# Fitting a minibinder to RNA polymerase subunit sigma-24

How can a small helical protein cover a surface that is oily in some places and charged in others? This site on RNA polymerase subunit sigma-24, from Actinomycetota, mixes aromatic and aliphatic side chains with acids and arginines. A binder has to bury the nonpolar groups while leaving the charged ones access to water or a partner.

The target sequence is: MDAVDDRGVWLRVLDGDADAFGVVWDRHRDRVFRRALSAGNSPTDAEDLTAMVFLELWRKRSSVRFVDGSLLPWLLVTTQNVHLNASRARRRHRRFLERLPHPEHAPDPAELVAEKDSSRARRVREVLSTAREQDRHLAVLTTLEGFTIREAAEAIGISESAAKMRLSRLRARLSQTPHDLSTTEGSTP

The starting binder, three helices in 64 residues, is: MSYEEEYDFIMALLALAGDEDYEEIKEIFSEAMADGDDEDKEEAIVAAFKLAMRIYFWRRRRRR

Predicted complex (target, then binder):
Amino acid sequence: MDAVDDRGVWLRVLDGDADAFGVVWDRHRDRVFRRALSAGNSPTDAEDLTAMVFLELWRKRSSVRFVDGSLLPWLLVTTQNVHLNASRARRRHRRFLERLPHPEHAPDPAELVAEKDSSRARRVREVLSTAREQDRHLAVLTTLEGFTIREAAEAIGISESAAKMRLSRLRARLSQTPHDLSTTEGSTP
Amino acid sequence: MSYEEEYDFIMALLALAGDEDYEEIKEIFSEAMADGDDEDKEEAIVAAFKLAMRIYFWRRRRRR
Repeated sequence: MDAVDDRGVWLRVLDGDADAFGVVWDRHRDRVFRRALSAGNSPTDAEDLTAMVFLELWRKRSSVRFVDGSLLPWLLVTTQNVHLNASRARRRHRRFLERLPHPEHAPDPAELVAEKDSSRARRVREVLSTAREQDRHLAVLTTLEGFTIREAAEAIGISESAAKMRLSRLRARLSQTPHDLSTTEGSTP
Repeated sequence: MSYEEEYDFIMALLALAGDEDYEEIKEIFSEAMADGDDEDKEEAIVAAFKLAMRIYFWRRRRRR
């Protein structure tokens, strides 16, 4: 996965340059959108989540973290946070949403059904939804997005050794379910 | 104050994407700013930003 150096264009964003923000959007929107889809959102909801992630990026522009010059790890962590808060963000939007123009559908529906939703994937999402925020961020960046533990630790501002310990504990939880104590005949994978 | 800064940013994004929906967004935002509490203002900002980025997203993909 190629590193993208966002630092130079980000100085222009901090100076209020909307075109520079558009460059950052063009660089990362597809990965953010795919992360939102992978979290279990419809294509329309994933588009909305992508927009909300970039609004959060704008709002927190003075305090974002880069990993090897890239905003992508920060954006992917933020995607998961926005996803978990999406129902709260939507409770009173009907008044304005009904009045807004609807752009054409963006993604091909076939592209959107490429991911198989297995029972393991649902269990992983369940455990992640109840995990502490930092543990969830580490799991998203490493297990789901393929970043190294060092990169993930840097993205969330903890030591690599702390990241390793937290991931070890979270992965132990993923190998357990409430049913493992009562149902499997000792053939737990 | 921070809503005014965000509004200005959203309008700049819409100008870059083209202005076909500019007046509708401006009316929606102005209504929330004039009559809304903080929750209404936040909702208006989020809705306006979502639309701006969807228009910006689709226009830039088509112009590739």

All structures and binding outcomes here are computed, and none is measured in an experiment. Each step changes the baseline, meaning the best design so far, and is compared with it.

## Step 1

Is a gain, a loss or no difference predicted from changing valine 46 to leucine and phenylalanine 57 to histidine? A gain, and both changes enter the baseline.

In the binder's third helix, Val46 only grazes the target's Met52 and Leu55, while the longer leucine packs against Ala51 and Met52. Phe57 lies against the target's Trp25 and Arg29, whereas histidine hydrogen-bonds to Asp26. Fuller nonpolar packing and a polar ring beside an acid are both plausible benefits, but their shares cannot be separated.

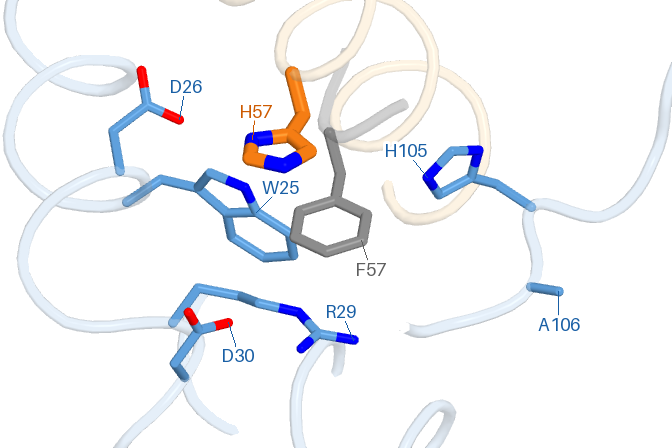
Phenylalanine 57 to histidine, with the old side chain in gray, the new one in orange and target residues, including Trp25, Asp26 and Arg29, in blue. Here and below, any dashes link polar atoms that lie close in one sampled model; only those that persist from model to model count as bonds in the text.

## Step 2

Does changing serine 2 to aspartate give a stronger predicted binder than the baseline? No, an equivalent one, so the baseline stays.

Neither side chain at this loop position keeps contact with the target, so the added charge has no apparent partner. The binder's second helix loses packing against the target's Leu100 and Pro101 at no evident cost.

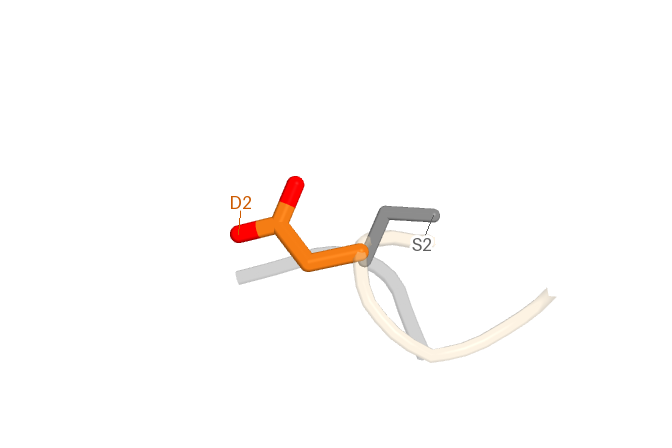
Serine 2 to aspartate, with no target residue close enough to be drawn.

## Step 3

Does changing glutamate 5 to leucine and glutamate 43 to threonine hurt predicted binding? No, it is essentially unchanged, and neither change is kept.

Glu5, in the binder's first helix, packs on the target's Trp58 and forms a salt bridge with Arg61; leucine only brushes them. In the third helix, threonine replaces a glancing contact with the target's Phe96 by packing against Arg92 and His93. Either the effects cancel or both are minor.

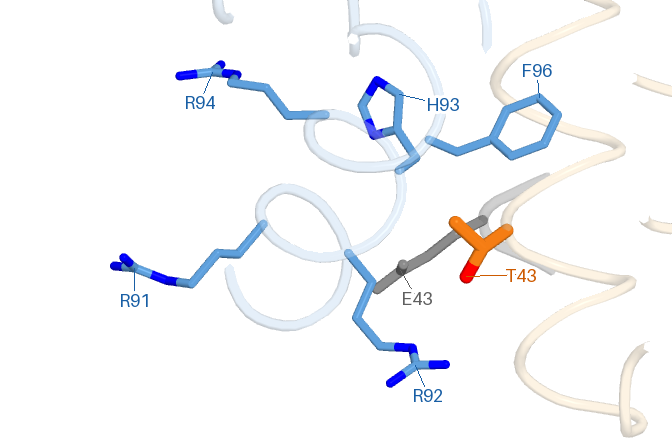
Glutamate 43 to threonine, near the target's Arg92, His93 and Phe96.

## Step 4

What does changing aspartate 40 to glutamate, glutamate 43 to alanine and alanine 44 to isoleucine do to predicted binding? It impairs it, so the baseline stands.

Early in the binder's third helix, Glu40 just reaches the target's Arg92, and Ala43 packs on Arg92 and His93. Ala44 rests against the target's Phe96, but isoleucine has no steady contact. The bulky, branched side chain may fit poorly where a methyl group suffices, though it is not tested alone.

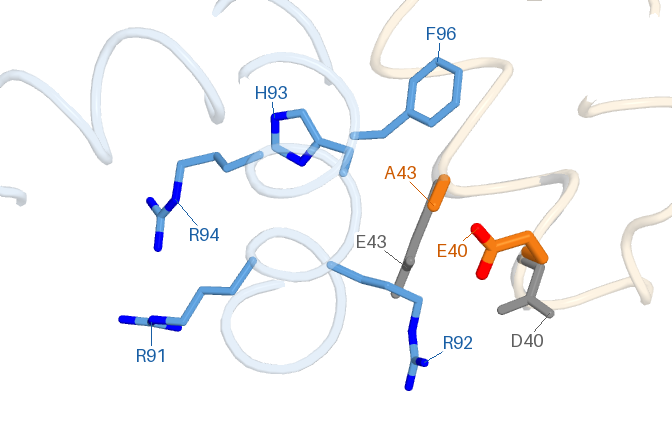
Glutamate 43 to alanine and aspartate 40 to glutamate, near the target's Arg92, His93 and Phe96.

## Step 5

Does the model predict a gain, a loss or no difference from changing only aspartate 40 to glutamate? No difference, and the baseline keeps aspartate.

Both acids lack a steady target contact. Since the extra methylene is harmless alone, the previous loss probably involves binder position 43 or 44.

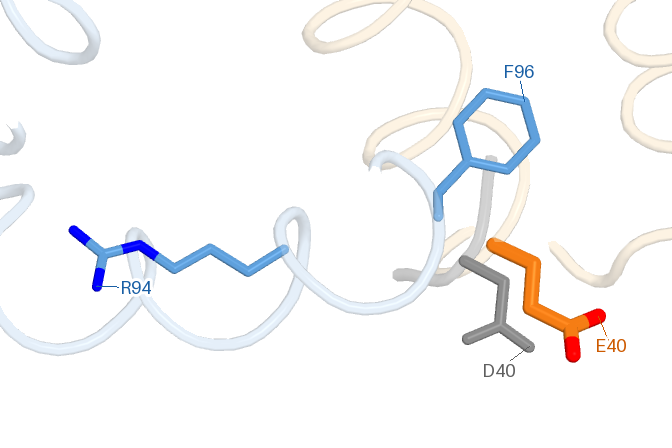
Aspartate 40 to glutamate, near the target's Arg94 and Phe96.

## Step 6

Is the variant changing leucine 13 to tryptophan and aspartate 40 to tryptophan predicted to bind more strongly? No, far more weakly, and it is dropped.

Leu13, in the binder's first helix, packs on the target's Ala18. Tryptophan extends this contact to Phe21 and Gly22, while the binder's Met53 loses its own packing on Phe21. The binder's Trp40 reaches the target's Phe96. The large ring at 13 may crowd out a neighbor, although either change could be responsible.

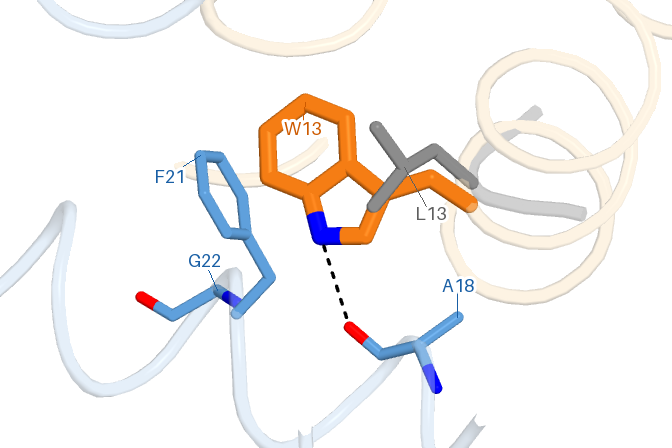
Leucine 13 to tryptophan, beside the target's Ala18, Phe21 and Gly22.

## Step 7

Does changing leucine 13 to glycine and aspartate 40 to glutamate harm predicted binding? Yes, severely, so the baseline remains.

The binder's Glu40 again has no steady contact and is neutral alone in step 5, which points to glycine. It hardly meets the target's Ala18, and the binder's Leu16 also loses Ala18 and Asp19. Glycine removes a nonpolar side chain and tends to destabilize helices, so the first helix probably sits less securely.

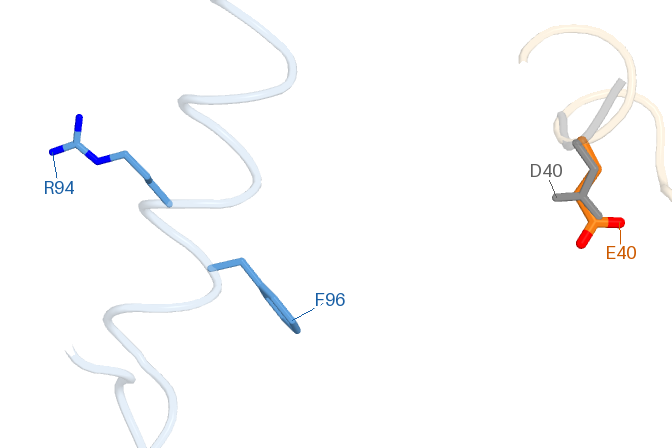
Aspartate 40 to glutamate, shown with the target's Arg94 and Phe96.

## Step 8

How does changing isoleucine 28 to glutamate, methionine 53 to leucine and tryptophan 58 to aspartate affect predicted binding? It enhances it, and all three changes are carried forward.

The binder's Leu53 keeps methionine's packing on the target's Phe21 and Trp25 and adds a backbone hydrogen bond to Trp25. Nearby, the binder's Tyr56 gains packing on the target's Asp19 and Asp26. The two new acids give up contacts: position 28, in the second helix, with the target's Arg99 and Leu100, and position 58, in the third, with His105. A better seat around Trp25 may outweigh those losses, but no change is isolated.

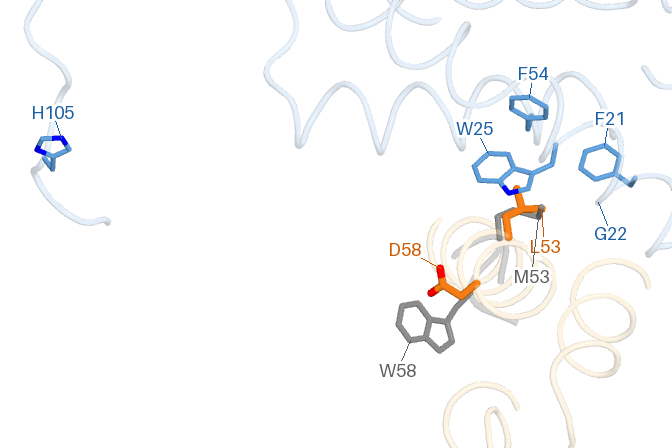
Methionine 53 to leucine and tryptophan 58 to aspartate, with the target's Phe21, Trp25 and His105.

## Step 9

Is the predicted result of changing leucine 13 to aspartate and phenylalanine 49 to tyrosine a gain, a loss or no difference? A large loss, and neither is kept.

In the baseline, the binder's Leu13 covers the target's Ala18, and its Phe49 packs among Phe21, Phe54 and Leu55. The variant cannot be placed on the target with confidence, so its contacts are unknown. Burying a charge or a hydroxyl among nonpolar groups is costly, which could implicate either change.

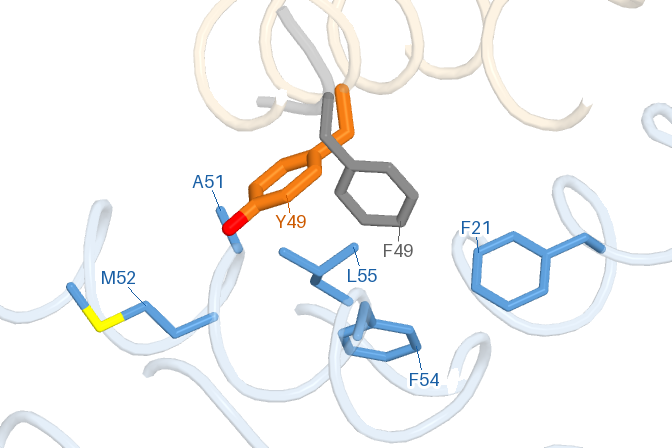
Phenylalanine 49 to tyrosine, with the variant laid onto the earlier design's pose beside the target's Phe21, Phe54 and Leu55.

## Step 10

Does changing glutamate 5 to lysine, glutamate 39 to alanine and arginine 60 to tyrosine strengthen predicted binding? No, it is equivalent, and the baseline holds.

The binder's Lys5 replaces the salt bridge to the target's Arg61 with a nearby like charge. Position 39 has no steady contact either way. The binder's Arg60 skims the target's Val23 and Asp26, while tyrosine packs on Asp26. Together with step 3, this suggests that the Arg61 bridge is dispensable.

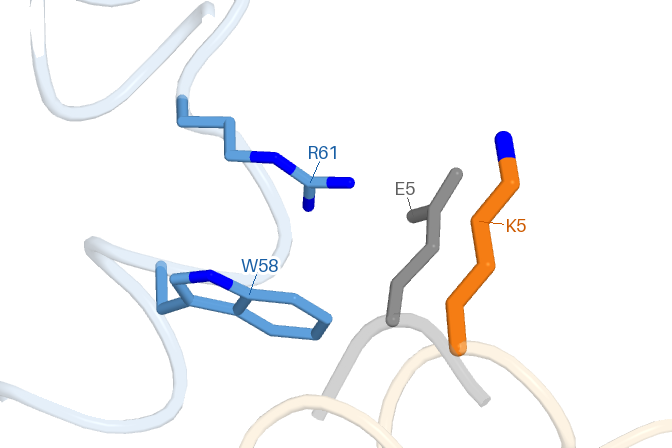
Glutamate 5 to lysine, near the target's Trp58 and Arg61.

## Step 11

Does changing isoleucine 55 to lysine and tyrosine 56 to alanine hurt binding in the model? No, it is about the same, and the baseline is retained.

Binder position 55 stays off the target. Tyr56 hydrogen-bonds to the side chain and backbone of the target's Asp19 and packs on Asp19, Gly22 and Asp26; alanine loses all of this. The binder's Arg60 gains packing and a hydrogen bond at Gly22, which may compensate. A residue with many contacts can still be replaceable.

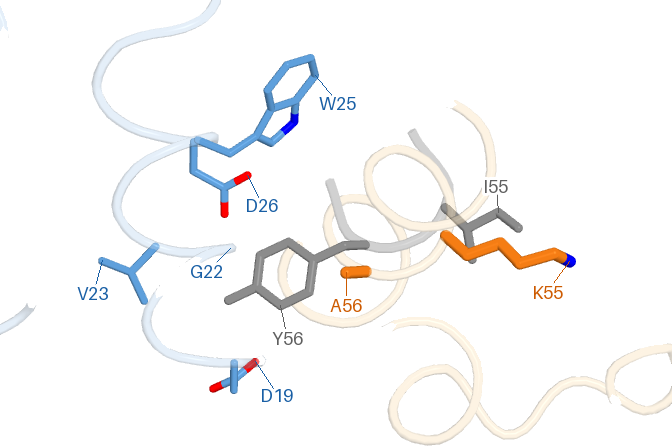
Tyrosine 56 to alanine and isoleucine 55 to lysine, near the target's Asp19, Gly22 and Asp26.

## Step 12

What does changing glutamate 5 to isoleucine and alanine 12 to leucine do to predicted binding? It weakens it, and both are discarded.

The binder's Ile5 loses the target's Trp58 and Arg61. Ala12 only grazes the target's Ala18, whereas leucine packs on Phe21 and Trp58. Meanwhile the binder's Leu13 loses Ala18 and its Leu16 loses Asp19. Since position 5 tolerates other changes, the likelier explanation is that Leu12 wedges the first helix away.

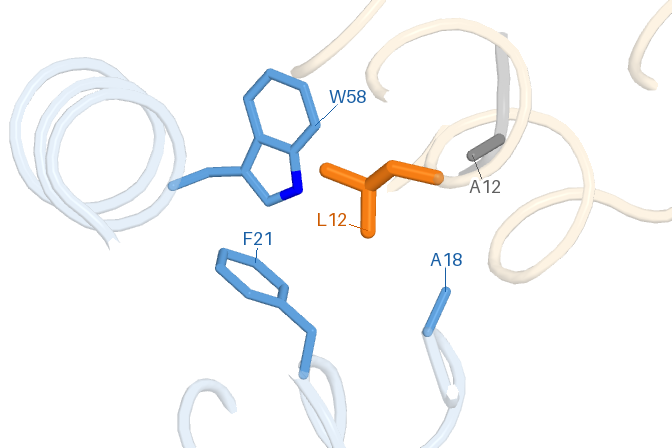
Alanine 12 to leucine, with the old binder laid onto the new pose beside the target's Ala18, Phe21 and Trp58.

## Step 13

Is a gain, a loss or no difference expected from changing tyrosine 3 to phenylalanine, leucine 13 to isoleucine and aspartate 21 to asparagine? A loss, so the baseline stays.

Binder position 3 gives up a faint contact with the target's Arg59, and position 21 has no steady contact before or after. Ile13 scarcely reaches the target's Ala18. Isoleucine matches leucine in size but branches closer to the backbone, so shape may matter here, though the other changes could contribute.

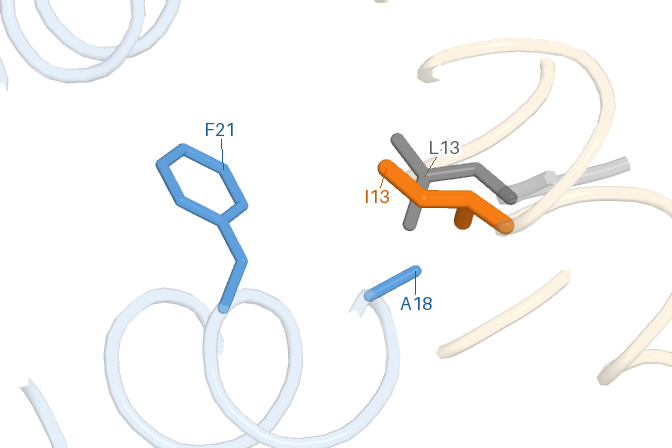
Leucine 13 to isoleucine, beside the target's Ala18 and Phe21.

## Step 14

Does changing leucine 13 to phenylalanine, leucine 16 to glutamine and glutamate 39 to tyrosine give a stronger predicted binder? No, a much weaker one, which is set aside.

The binder's Phe13 packs on the target's Ala18 and Phe21. Gln16 trades leucine's packing on Ala18 and Asp19 for a hydrogen bond to Asp19, and Tyr39 gains contact with the target's Arg92. The binder's Leu53 loses its hydrogen bond to Trp25. Crowding at 13 and lost nonpolar cover at 16 are both plausible causes.

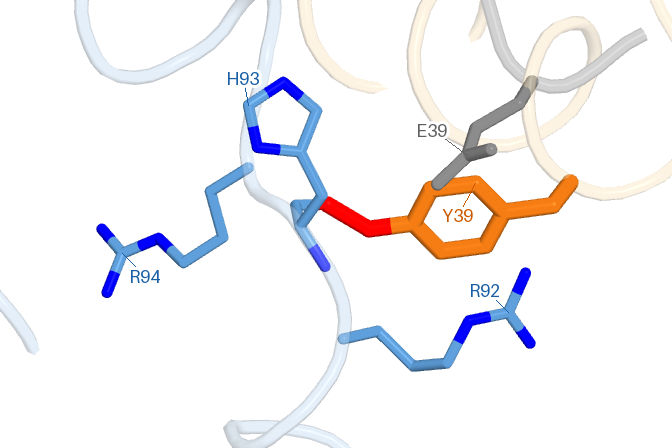
Glutamate 39 to tyrosine, near the target's Arg92, His93 and Arg94.

## Step 15

Does changing phenylalanine 9 to aspartate and tyrosine 56 to histidine hurt predicted binding? Yes, greatly, and the baseline stands.

The binder's Phe9 spans the target's Ala18, Phe21 and Trp58. Aspartate retains only Trp58 of these and forms a salt bridge with Arg61, and the binder shifts on the target. His56 loses tyrosine's hydrogen bonds, barely reaching the target's Ala18 and Asp19. Because step 11 tolerates losing that tyrosine, removing the ring at 9 is the likelier cause.

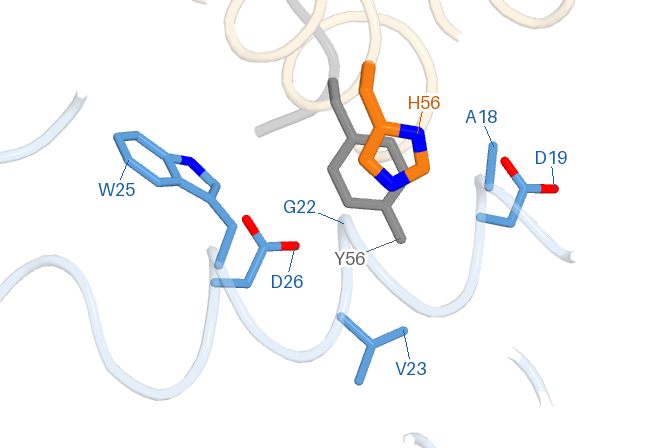
Tyrosine 56 to histidine, near the target's Ala18, Asp19 and Asp26.

## Step 16

What does changing arginine 60 to serine do to predicted binding? It improves it, and serine joins the baseline.

Near the end of the binder's third helix, Arg60 makes only glancing contact with the target's Val23 and Asp26. Serine hydrogen-bonds to Asp26. A short hydroxyl side chain seems to suit this spacing better than a long, flexible one of complementary charge. Tyrosine in step 10 packs on the same acid without that bond.

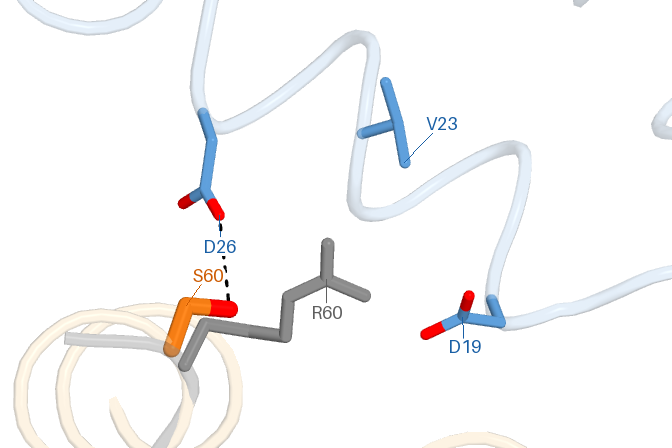
Arginine 60 to serine, near the target's Asp19, Val23 and Asp26.

## Step 17

Does the model give a gain, a loss or no difference for changing leucine 16 to alanine? A loss, so leucine stays.

The binder's Leu16 packs on the target's Ala18 and Asp19, while alanine only brushes Asp19. Alanine suits helices well, so the missing nonpolar contact is the probable cause, consistent with the loss of that packing with glutamine in step 14.

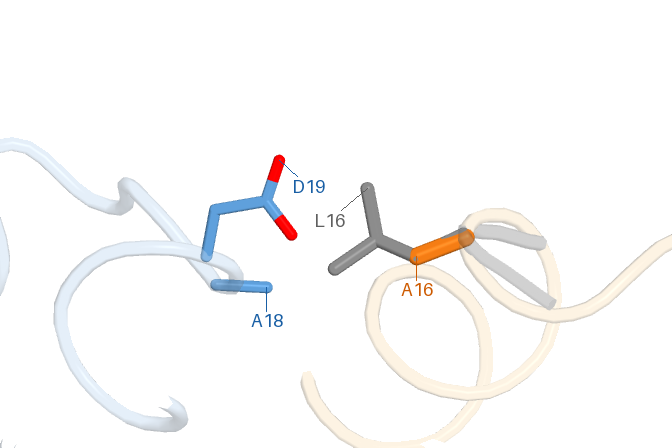
Leucine 16 to alanine, beside the target's Ala18 and Asp19.

## What this target wants

The best design combines the changes from steps 1, 8 and 16. It is predicted to bind far better than the start, with a confidently modelled interface.

Its sequence is: MSYEEEYDFIMALLALAGDEDYEEIKEEFSEAMADGDDEDKEEAILAAFKLALRIYHDRSRRRR

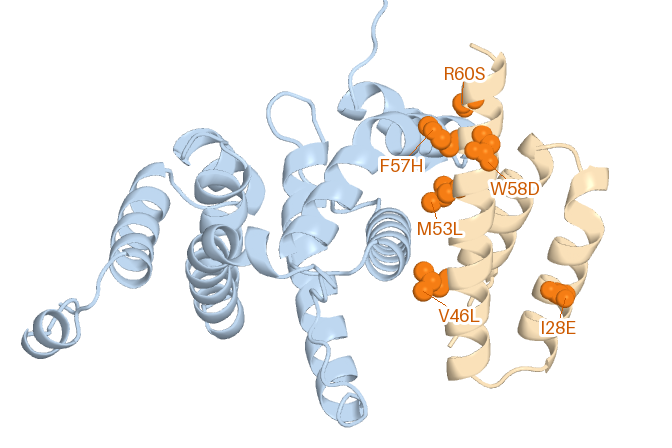
The whole final complex, with the target in pale blue, the binder in pale orange and side chains that differ from the start as orange spheres.

The predictions favor a closely fitted nonpolar center. On the binder's first helix, that means an aromatic ring at 9 against the target's Ala18, Phe21 and Trp58, and leucines at 13 and 16 over Ala18. Every variant replacing Leu13 fares worse, although each carries other changes. On the third helix, Leu46 meets the target's Ala51 and Met52, Phe49 meets Phe21, Phe54 and Leu55, and Leu53 meets Phe21 and Trp25.

At the polar edge, the predictions favor compact hydrogen-bonding partners for the target's Asp26, supplied by the binder's Ser60 and His57; only serine is tested alone. The binder's Glu5 and Tyr56 appear replaceable, and its contacts with the target's Arg99 to His105 appear expendable.

The models argue against putting charge into the nonpolar center, shrinking the leucines at binder positions 13 and 16, or adding bulk at 12, 13 and possibly 44, where a larger side chain can cost more contact than it brings.